A phenylalanine stood out at this site: a large aromatic side chain on a strand near the target's N terminus, in a surface otherwise built largely from helices and loops. The target was a NO VEIN C-terminal domain-containing protein from Bacteroidota, possibly just one domain of it, and the binder was a 65-residue minibinder. All structures and binding effects here were inferred by computation, not observed.

Target: MKSVSFEIPTEQLNKLLEMYPNKGKNSDVGNIAVMVAELYFKSLDPDSIFTRGSIDLQVTSKGRTENYEIKGTEDADIAWAKLKVSSRQCYDELVAGMILIRVTNIRNAKVILHFMKYGEDFTMVEEPRWSIKKVSNK

Starting binder: GDEDDAAGSAAATARSVHSPAEIAKMRKQFEKELSDLKKDPGGLSPEDWRWSILYLEIMIPLLSQ

Modelled complex:
Amino acid sequence: MKSVSFEIPTEQLNKLLEMYPNKGKNSDVGNIAVMVAELYFKSLDPDSIFTRGSIDLQVTSKGRTENYEIKGTEDADIAWAKLKVSSRQCYDELVAGMILIRVTNIRNAKVILHFMKYGEDFTMVEEPRWSIKKVSNK
Amino acid sequence: GDEDDAAGSAAATARSVHSPAEIAKMRKQFEKELSDLKKDPGGLSPEDWRWSILYLEIMIPLLSQ
Repeated sequence: MKSVSFEIPTEQLNKLLEMYPNKGKNSDVGNIAVMVAELYFKSLDPDSIFTRGSIDLQVTSKGRTENYEIKGTEDADIAWAKLKVSSRQCYDELVAGMILIRVTNIRNAKVILHFMKYGEDFTMVEEPRWSIKKVSNK
Repeated sequence: GDEDDAAGSAAATARSVHSPAEIAKMRKQFEKELSDLKKDPGGLSPEDWRWSILYLEIMIPLLSQ
């Protein structure tokens, strides 16, 4: 597992937290995490091109395109018990070798990006869920 | 391994990969992008515009100095 620190100067951190102020809100947590990841990749290659769907990140750099799953947390550690995958597509891509980036400590100046690979750094187990559906009657 | 100390920042990473001249170019490129985007959102949604503005405003100071 490779881990990289990222420090945000206080003025810029305050702006980021003003844009995404809701503690514990999954969309705010996710948006901060994706912003941190984009900043990191731009620091490596300023010509990086990003495509965002939902919470997924696609990075095109030096003629290569890579997909990343991004999972943020307000916790300082990886918080393994909070790491979930909710789509079959994301599960299949992770099994096939897509990198998971866990971004921790996201509301503080020093955040950490953990680059994780299925089989080497983590495994996945099924957790069944129940969907509530409208009764089909017409 | 764990001995590869991960204490660096994105700014420290950029400085370890790029020469000072390359970093100056990156900073100027981002400053121009920020200036252009403030003048013309270019069809971005308000949310995407705010994202891009904030992203550039964070990145430029990280590359300064």

Each trial was compared with the baseline, the best design up to that point. Swaps were always in the binder, and the target's residues are identified as such.

## Trial 1: Y55→V

Y55, in the binder's third helix, had no assignable contacts, because the starting design lacked a reliable pose. I'd call Y55→V a big winner for predicted binding, and it became the baseline. V55 rested against the target's M35 and K42. A wholly nonpolar side chain probably suited the methionine and the lysine's hydrocarbon stem better than one tipped with a hydroxyl.

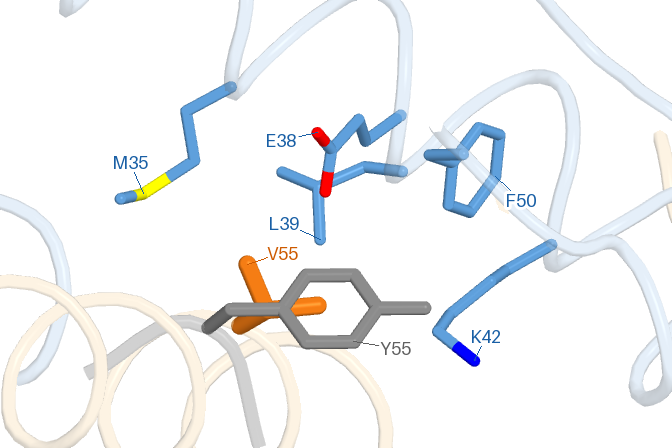
Y55→V near the target's M35, E38, L39, K42 and F50, with the old side chain gray, the new one orange and target residues blue. Dashes in these pictures mark polar contacts in a single prediction; some don't hold up in repeat predictions, and the text doesn't count them.

## Trial 2: M59→I

One turn along, M59 lay against the target's L39, K42 and S43. Carrying M59→I, the binder was severely impaired in predicted binding. No dependable pose remained. Isoleucine is also hydrophobic, but it branches near the backbone and may not have followed methionine's flexible path.

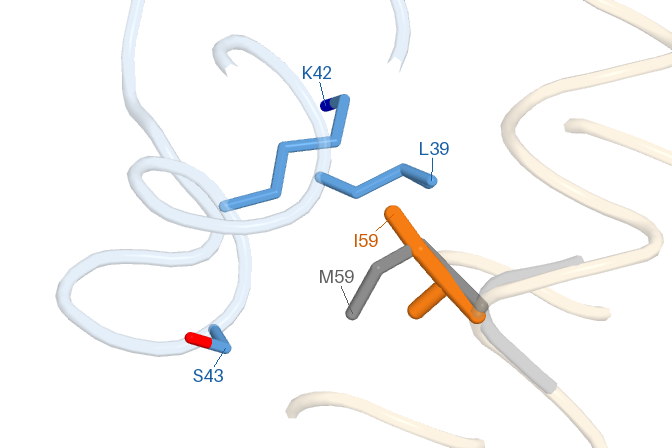
M59→I overlaid on the earlier pose, with the target's L39, K42 and S43.

## Trial 3: A14→F/Q29→L

A14, in the first helix, grazed the target's S43, while Q29, in the second, hydrogen-bonded to the target's D47. Following A14→F/Q29→L, the modelled complex was far less stable. Its arrangement became uncertain. The ring may have been too bulky, or leucine's inability to hydrogen-bond may have mattered; the pair left this unresolved.

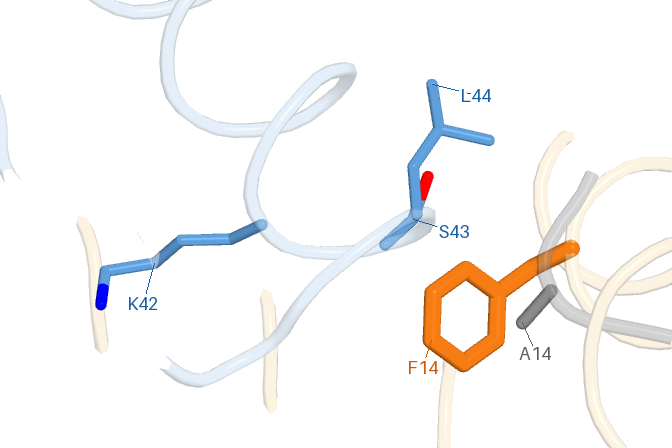
A14→F overlaid on the earlier pose, with the target's K42, S43 and L44.

## Trial 4: M59→Y

This swap put a ring where M59 met the target's L39, K42 and S43. With M59→Y in place, the binder badly underperformed the baseline in predicted binding. Y59 kept those partners and hydrogen-bonded to the backbone of the target's K42, and the binder's T13 reached the target's S43. However, Q29 lost its bond to the target's D47, and V55 lost the target's K42. Accommodating the rigid ring may have disturbed the surrounding fit.

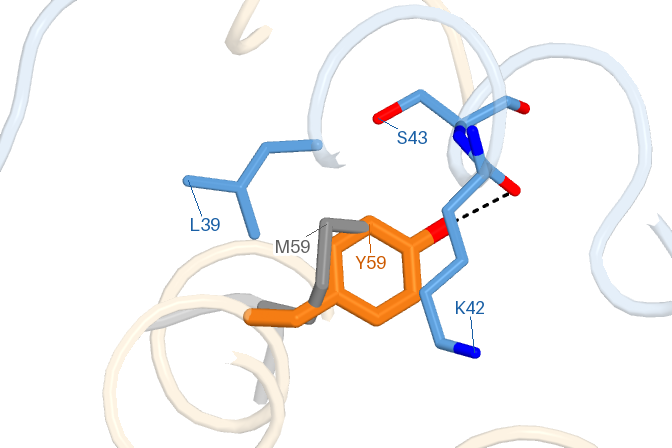
M59→Y with the target's L39, K42 and S43.

## Trial 5: V55→M/P61→Q

V55 touched the target's M35 and K42, and P61, later in the same helix, touched the target's Q12. I'd call V55→M/P61→Q a heavy loser for predicted binding. The binder could no longer be placed with confidence. Both swaps introduced longer, floppier side chains, but neither could be blamed individually.

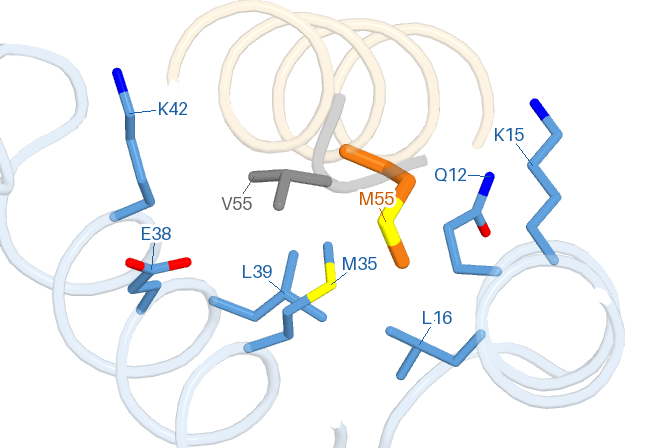
V55→M with the target's Q12, K15, L16, M35, E38, L39 and K42.

## Trial 6: E57→T

E57, in the third helix, formed a salt bridge with the target's K15. Carrying E57→T, the binder was much weaker than the baseline in modelled binding. It had no reliable pose. Threonine is short, uncharged and a poorer helix former, so losing the charge pair was a likely cause, though perhaps not the only one.

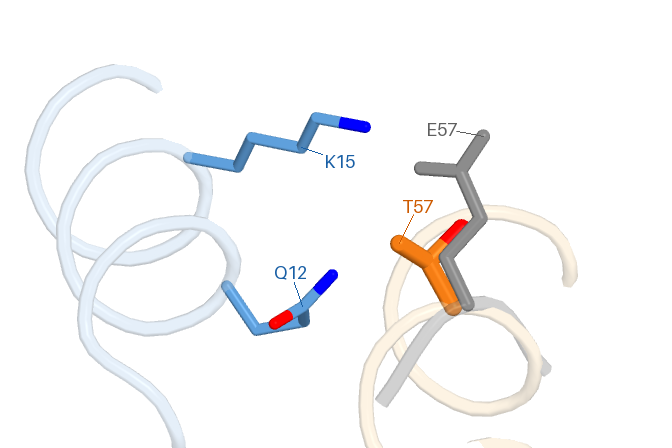
E57→T overlaid on the earlier pose, with the target's Q12 and K15.

## Trial 7: H18→Y

From a binder loop, H18 hydrogen-bonded to the backbone of the target's S43 and L44. Following H18→Y, the complex was predicted to be far less stable. No convincing placement emerged. Backbone partners demand precise geometry, and tyrosine's distant hydroxyl probably could not stand in for histidine's ring nitrogens.

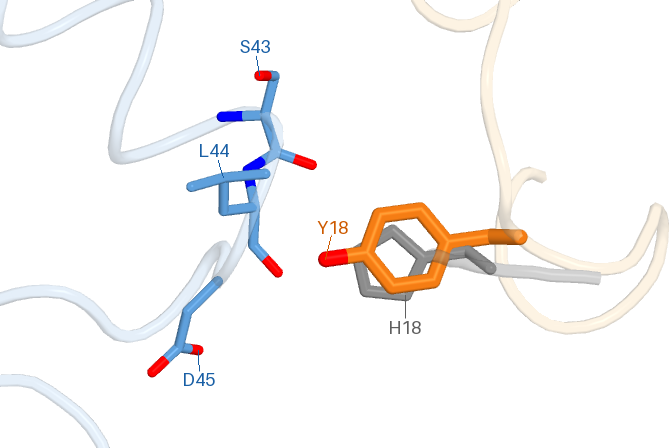
H18→Y overlaid on the earlier pose, with the target's S43, L44 and D45.

## Trial 8: D5→H/Q65→H

Near the binder's two ends, D5 made no persistent contact and Q65 only brushed the target's P9. With D5→H/Q65→H in place, the binder roughly matched the baseline in predicted binding, and the swaps were not kept. Neither histidine engaged the target steadily, although the binder's P61 gained contact with the target's P9. Both positions seemed peripheral in this design.

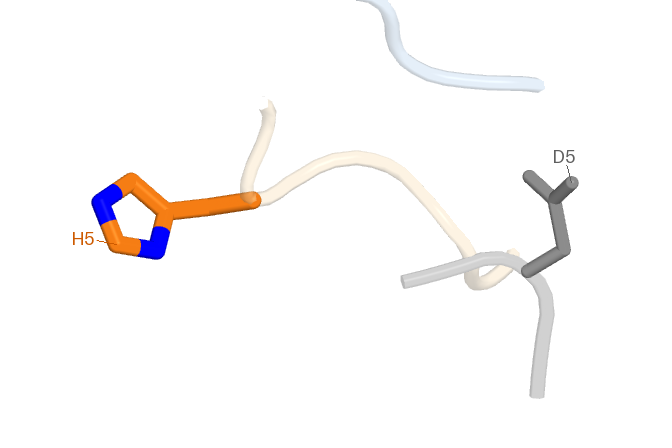
D5→H with the old binder overlaid on the new pose and no target residue close enough to draw.

## Trial 9: F30→Y/I58→L

F30, in the second helix, leaned on the target's K42 and P46; I58, in the third, met the target's Q12 and L39. I'd call F30→Y/I58→L a loser for predicted binding. Both positions kept their partners, while Y30 added a hydrogen bond to the backbone of the target's K42 and L58 reached the target's M35. These contacts did not explain the decline.

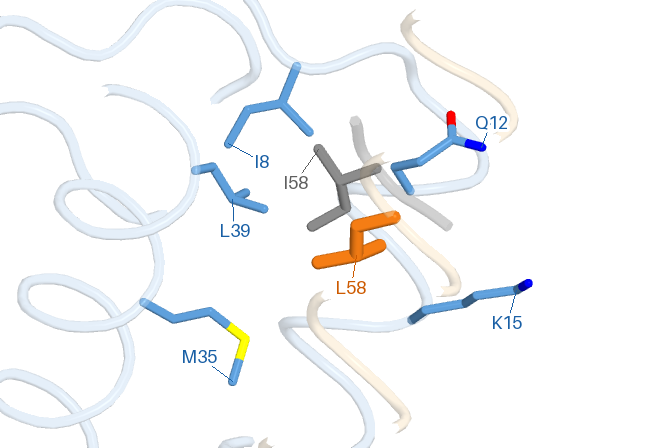
I58→L with the target's I8, Q12, K15, M35 and L39.

## Trial 10: D5→E/Q29→R

D5 had no lasting partner, and Q29 hydrogen-bonded to the target's D47. Carrying D5→E/Q29→R, the binder was essentially unchanged in predicted binding, so the baseline stayed. E5 remained unengaged. R29 formed a salt bridge with the target's D47, and both touched the target's P46 and hydrogen-bonded to its backbone. Competition from water may have offset these polar gains.

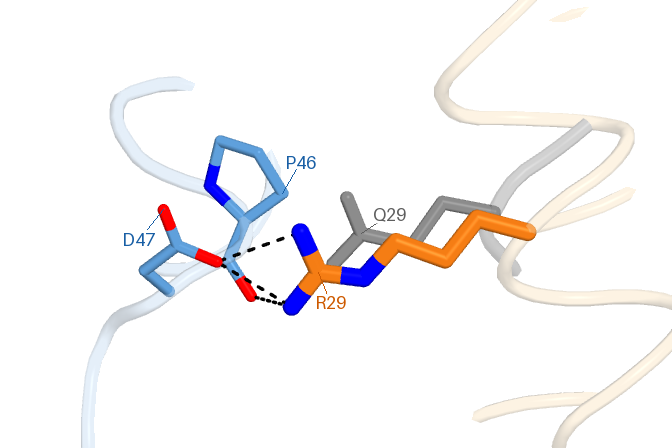
Q29→R with the target's P46 and D47.

## Trial 11: L62→H

L62, late in the third helix, sat against the target's P9. Following L62→H, the computed complex was less stable. The binder took a different pose, with H62 against the target's V34, M35 and R52 and hydrogen-bonded to its E38. A polar ring may have suited the original nonpolar contact poorly.

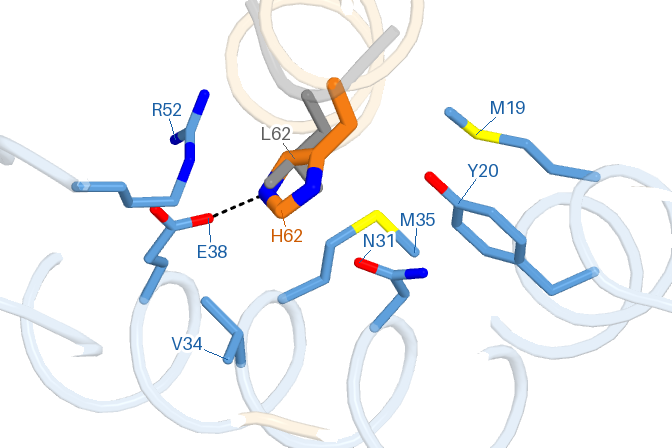
L62→H with the old binder overlaid on the new pose, near the target's M19, Y20, N31, V34, M35, E38 and R52.

## Trial 12: M59→E

Here an acid replaced M59 beside the target's L39, K42 and S43. With M59→E in place, the binder fell far below the baseline in predicted binding. It had no trustworthy pose. Despite the nearby lysine, pressing a carboxylate against the target's leucine probably cost too much in lost hydration.

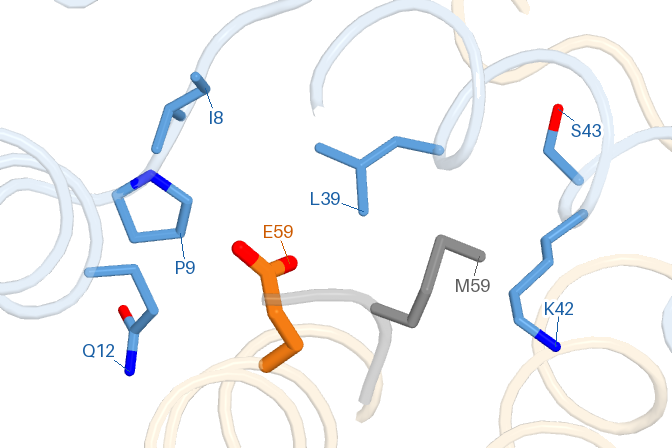
M59→E overlaid on the earlier pose, with the target's I8, P9, Q12, L39, K42 and S43.

## Trial 13: A10→L

A10, in the first helix, touched the target's F6, the phenylalanine on the strand. I'd call A10→L a winner for predicted binding, and it joined V55 in the baseline. L10 kept that contact and reached the target's L39 and S43, while the binder's V17 met the target's L44. Leucine likely filled hydrophobic space between strand and helix that alanine had left open.

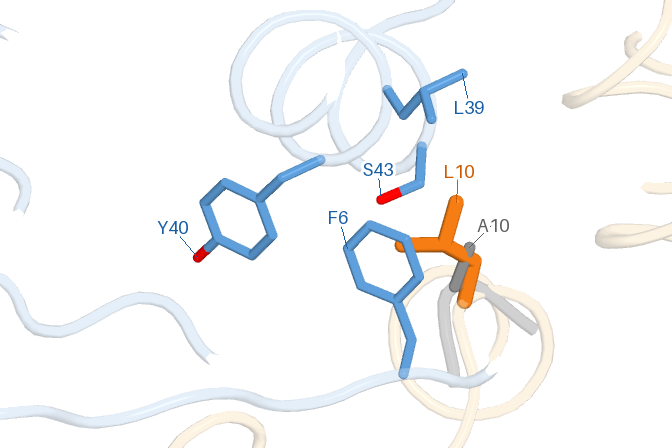
A10→L with the target's F6, L39, Y40 and S43.

## Trial 14: A14→I

A14, one turn further on, made only glancing contact with the target's S43. Carrying A14→I, the binder was improved in predicted binding and became the baseline. I14 packed more fully against that serine. L10 exchanged the target's L39 for its V4 and Y40 and gained a backbone-to-backbone hydrogen bond with its S5. Meanwhile, T13 lost the target's Y40 and V17 lost its L44. Moderate extra bulk seemed to reseat the first helix toward the strand.

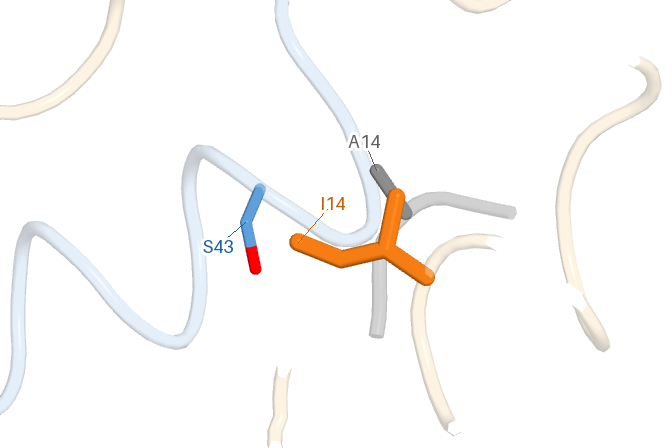
A14→I with the target's S43.

## Trial 15: E47→R

The binder's E47, early in the third helix, just skimmed the target's M19. Following E47→R, the modelled complex was much less stable. Its pose was no longer well defined. So light a contact did not account for this, although a positive charge may have been unfavorable near the helix's N terminus.

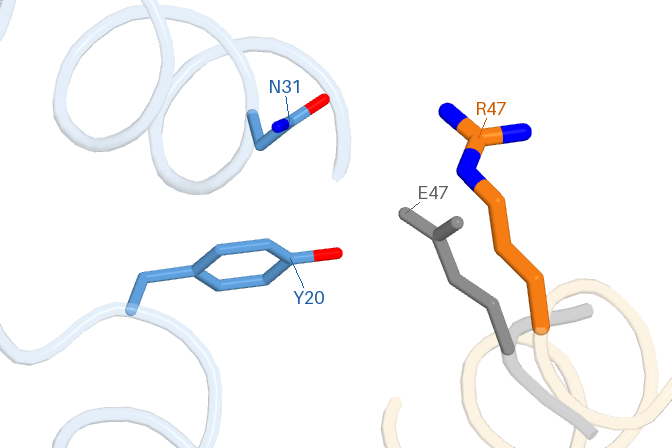
E47→R overlaid on the earlier pose, with the target's Y20 and N31.

## Trial 16: A7→L/M59→L

A7, in the binder's opening loop, nestled against the target's S3 and V4, while M59 contacted the target's L39, K42 and S43. With A7→L/M59→L in place, the binder greatly underperformed the baseline in predicted binding. No reliable pose was found. Earlier results made M59→L a suspect, but L7 could also have crowded the strand.

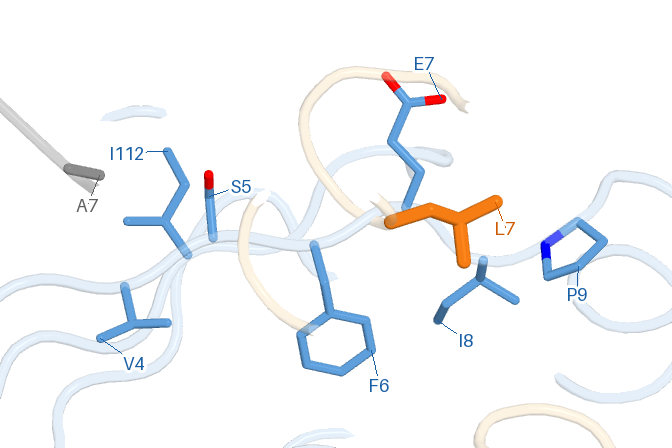
A7→L overlaid on the earlier pose, with the target's V4, S5, F6, E7, I8, P9 and I112.

## Trial 17: A6→G/E47→Q

A6, in the opening loop, brushed the target's S3, and E47 brushed the target's M19. I'd call A6→G/E47→Q neutral for predicted binding, and it was not carried forward. G6 still grazed the target's S3, and Q47 lightly touched the target's M19 and Y20. Position 47 apparently did not require a negative charge, even though arginine had fared badly there.

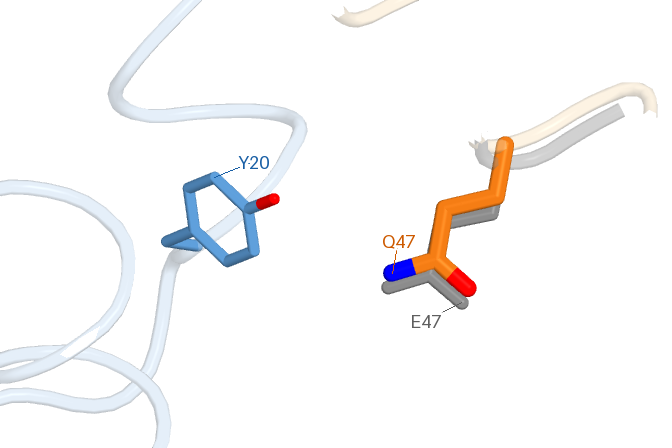
E47→Q with the target's Y20.

## Trial 18: W51→Y/V55→F

W51, in the third helix, spread across the target's Y20, N31, V34, M35, E38 and R52, hydrogen-bonding to that E38. V55 by now touched only the target's M35. Carrying W51→Y/V55→F, the binder was improved in predicted binding, and both swaps entered the baseline.

Y51 packed against the target's M35 and hydrogen-bonded to its E38 and R52, while F55 covered its E38, L39 and K42. Elsewhere, L54 gained the target's M19, Q65 bonded to the backbone of the target's E7, and L10 lost the target's V4. Shrinking one side chain while enlarging its neighbor may have seated the helix better, but neither swap was tested alone. The result also suggested that ring size alone had not been the trouble with the original Y55.

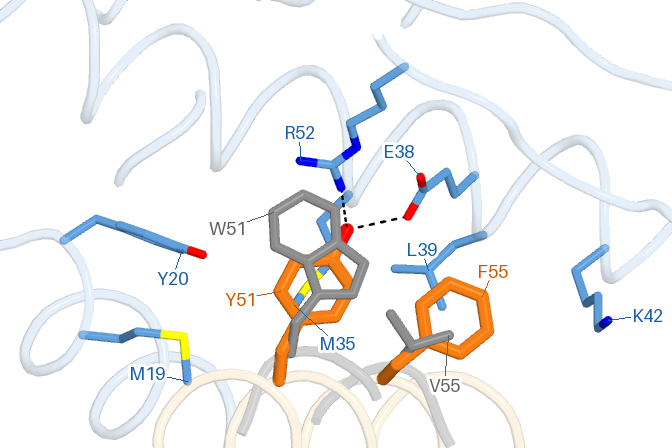
W51→Y/V55→F with the target's M19, Y20, M35, E38, L39, K42 and R52.

## Trial 19: A7→D

A7 lay against the target's S3 and V4. Following A7→D, the complex was predicted to be far less stable. D7 only grazed the target's S5. The neighboring G8 lost its backbone hydrogen bond to the target's S3, and E57 lost its packing against the target's Q12. A larger, charged side chain probably pulled the loop off the strand.

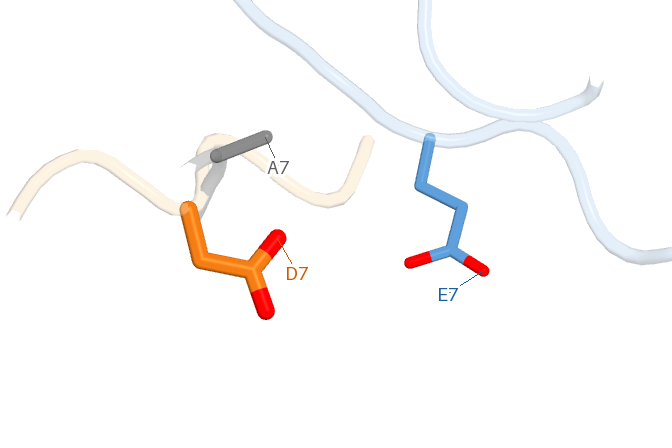
A7→D with the old binder overlaid on the new pose, near the target's E7.

## The resulting design

The best design came from trial 18 and differed from the start by A10→L/A14→I/W51→Y/Y55→F. Its predicted binding was far better, with a confidently modelled interface.

Final binder: GDEDDAAGSLAATIRSVHSPAEIAKMRKQFEKELSDLKKDPGGLSPEDWRYSILFLEIMIPLLSQ

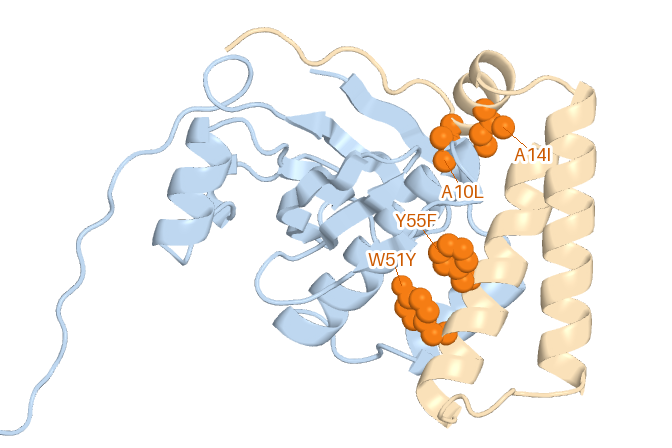
The final complex, with the target pale blue, the binder pale orange and side chains that differ from the start as orange spheres.

## What this target wants

The predictions favored a largely hydrophobic third helix laid across the target's helices. The binder's L54, F55, I58 and M59 covered a surface including the target's M19, M35, L39 and K42, with L62 against the target's F6. Position 59 fared best as flexible methionine, and position 55 did well as valine or, alongside Y51, phenylalanine. Polar anchors bordered this core: Y51 bonded to the target's E38 and R52, an acid at 57 paired with the target's K15, and H18 reached the backbone of the target's S43 and L44.

Along the target's strand, the models favored a small alanine at binder position 7, with G8 and L10 making backbone hydrogen bonds. Medium-sized aliphatic side chains suited positions 10 and 14, facing the target's F6, Y40 and S43. In the second helix, M26 and F30 rested on the target's P46.

The predictions argued against replacing the binder's M59, E57 or H18, and against aspartate at 7, arginine at 47 or histidine at 62. They also favored good overall fit over extra contacts, since several variants gained hydrogen bonds with no improvement in computed binding.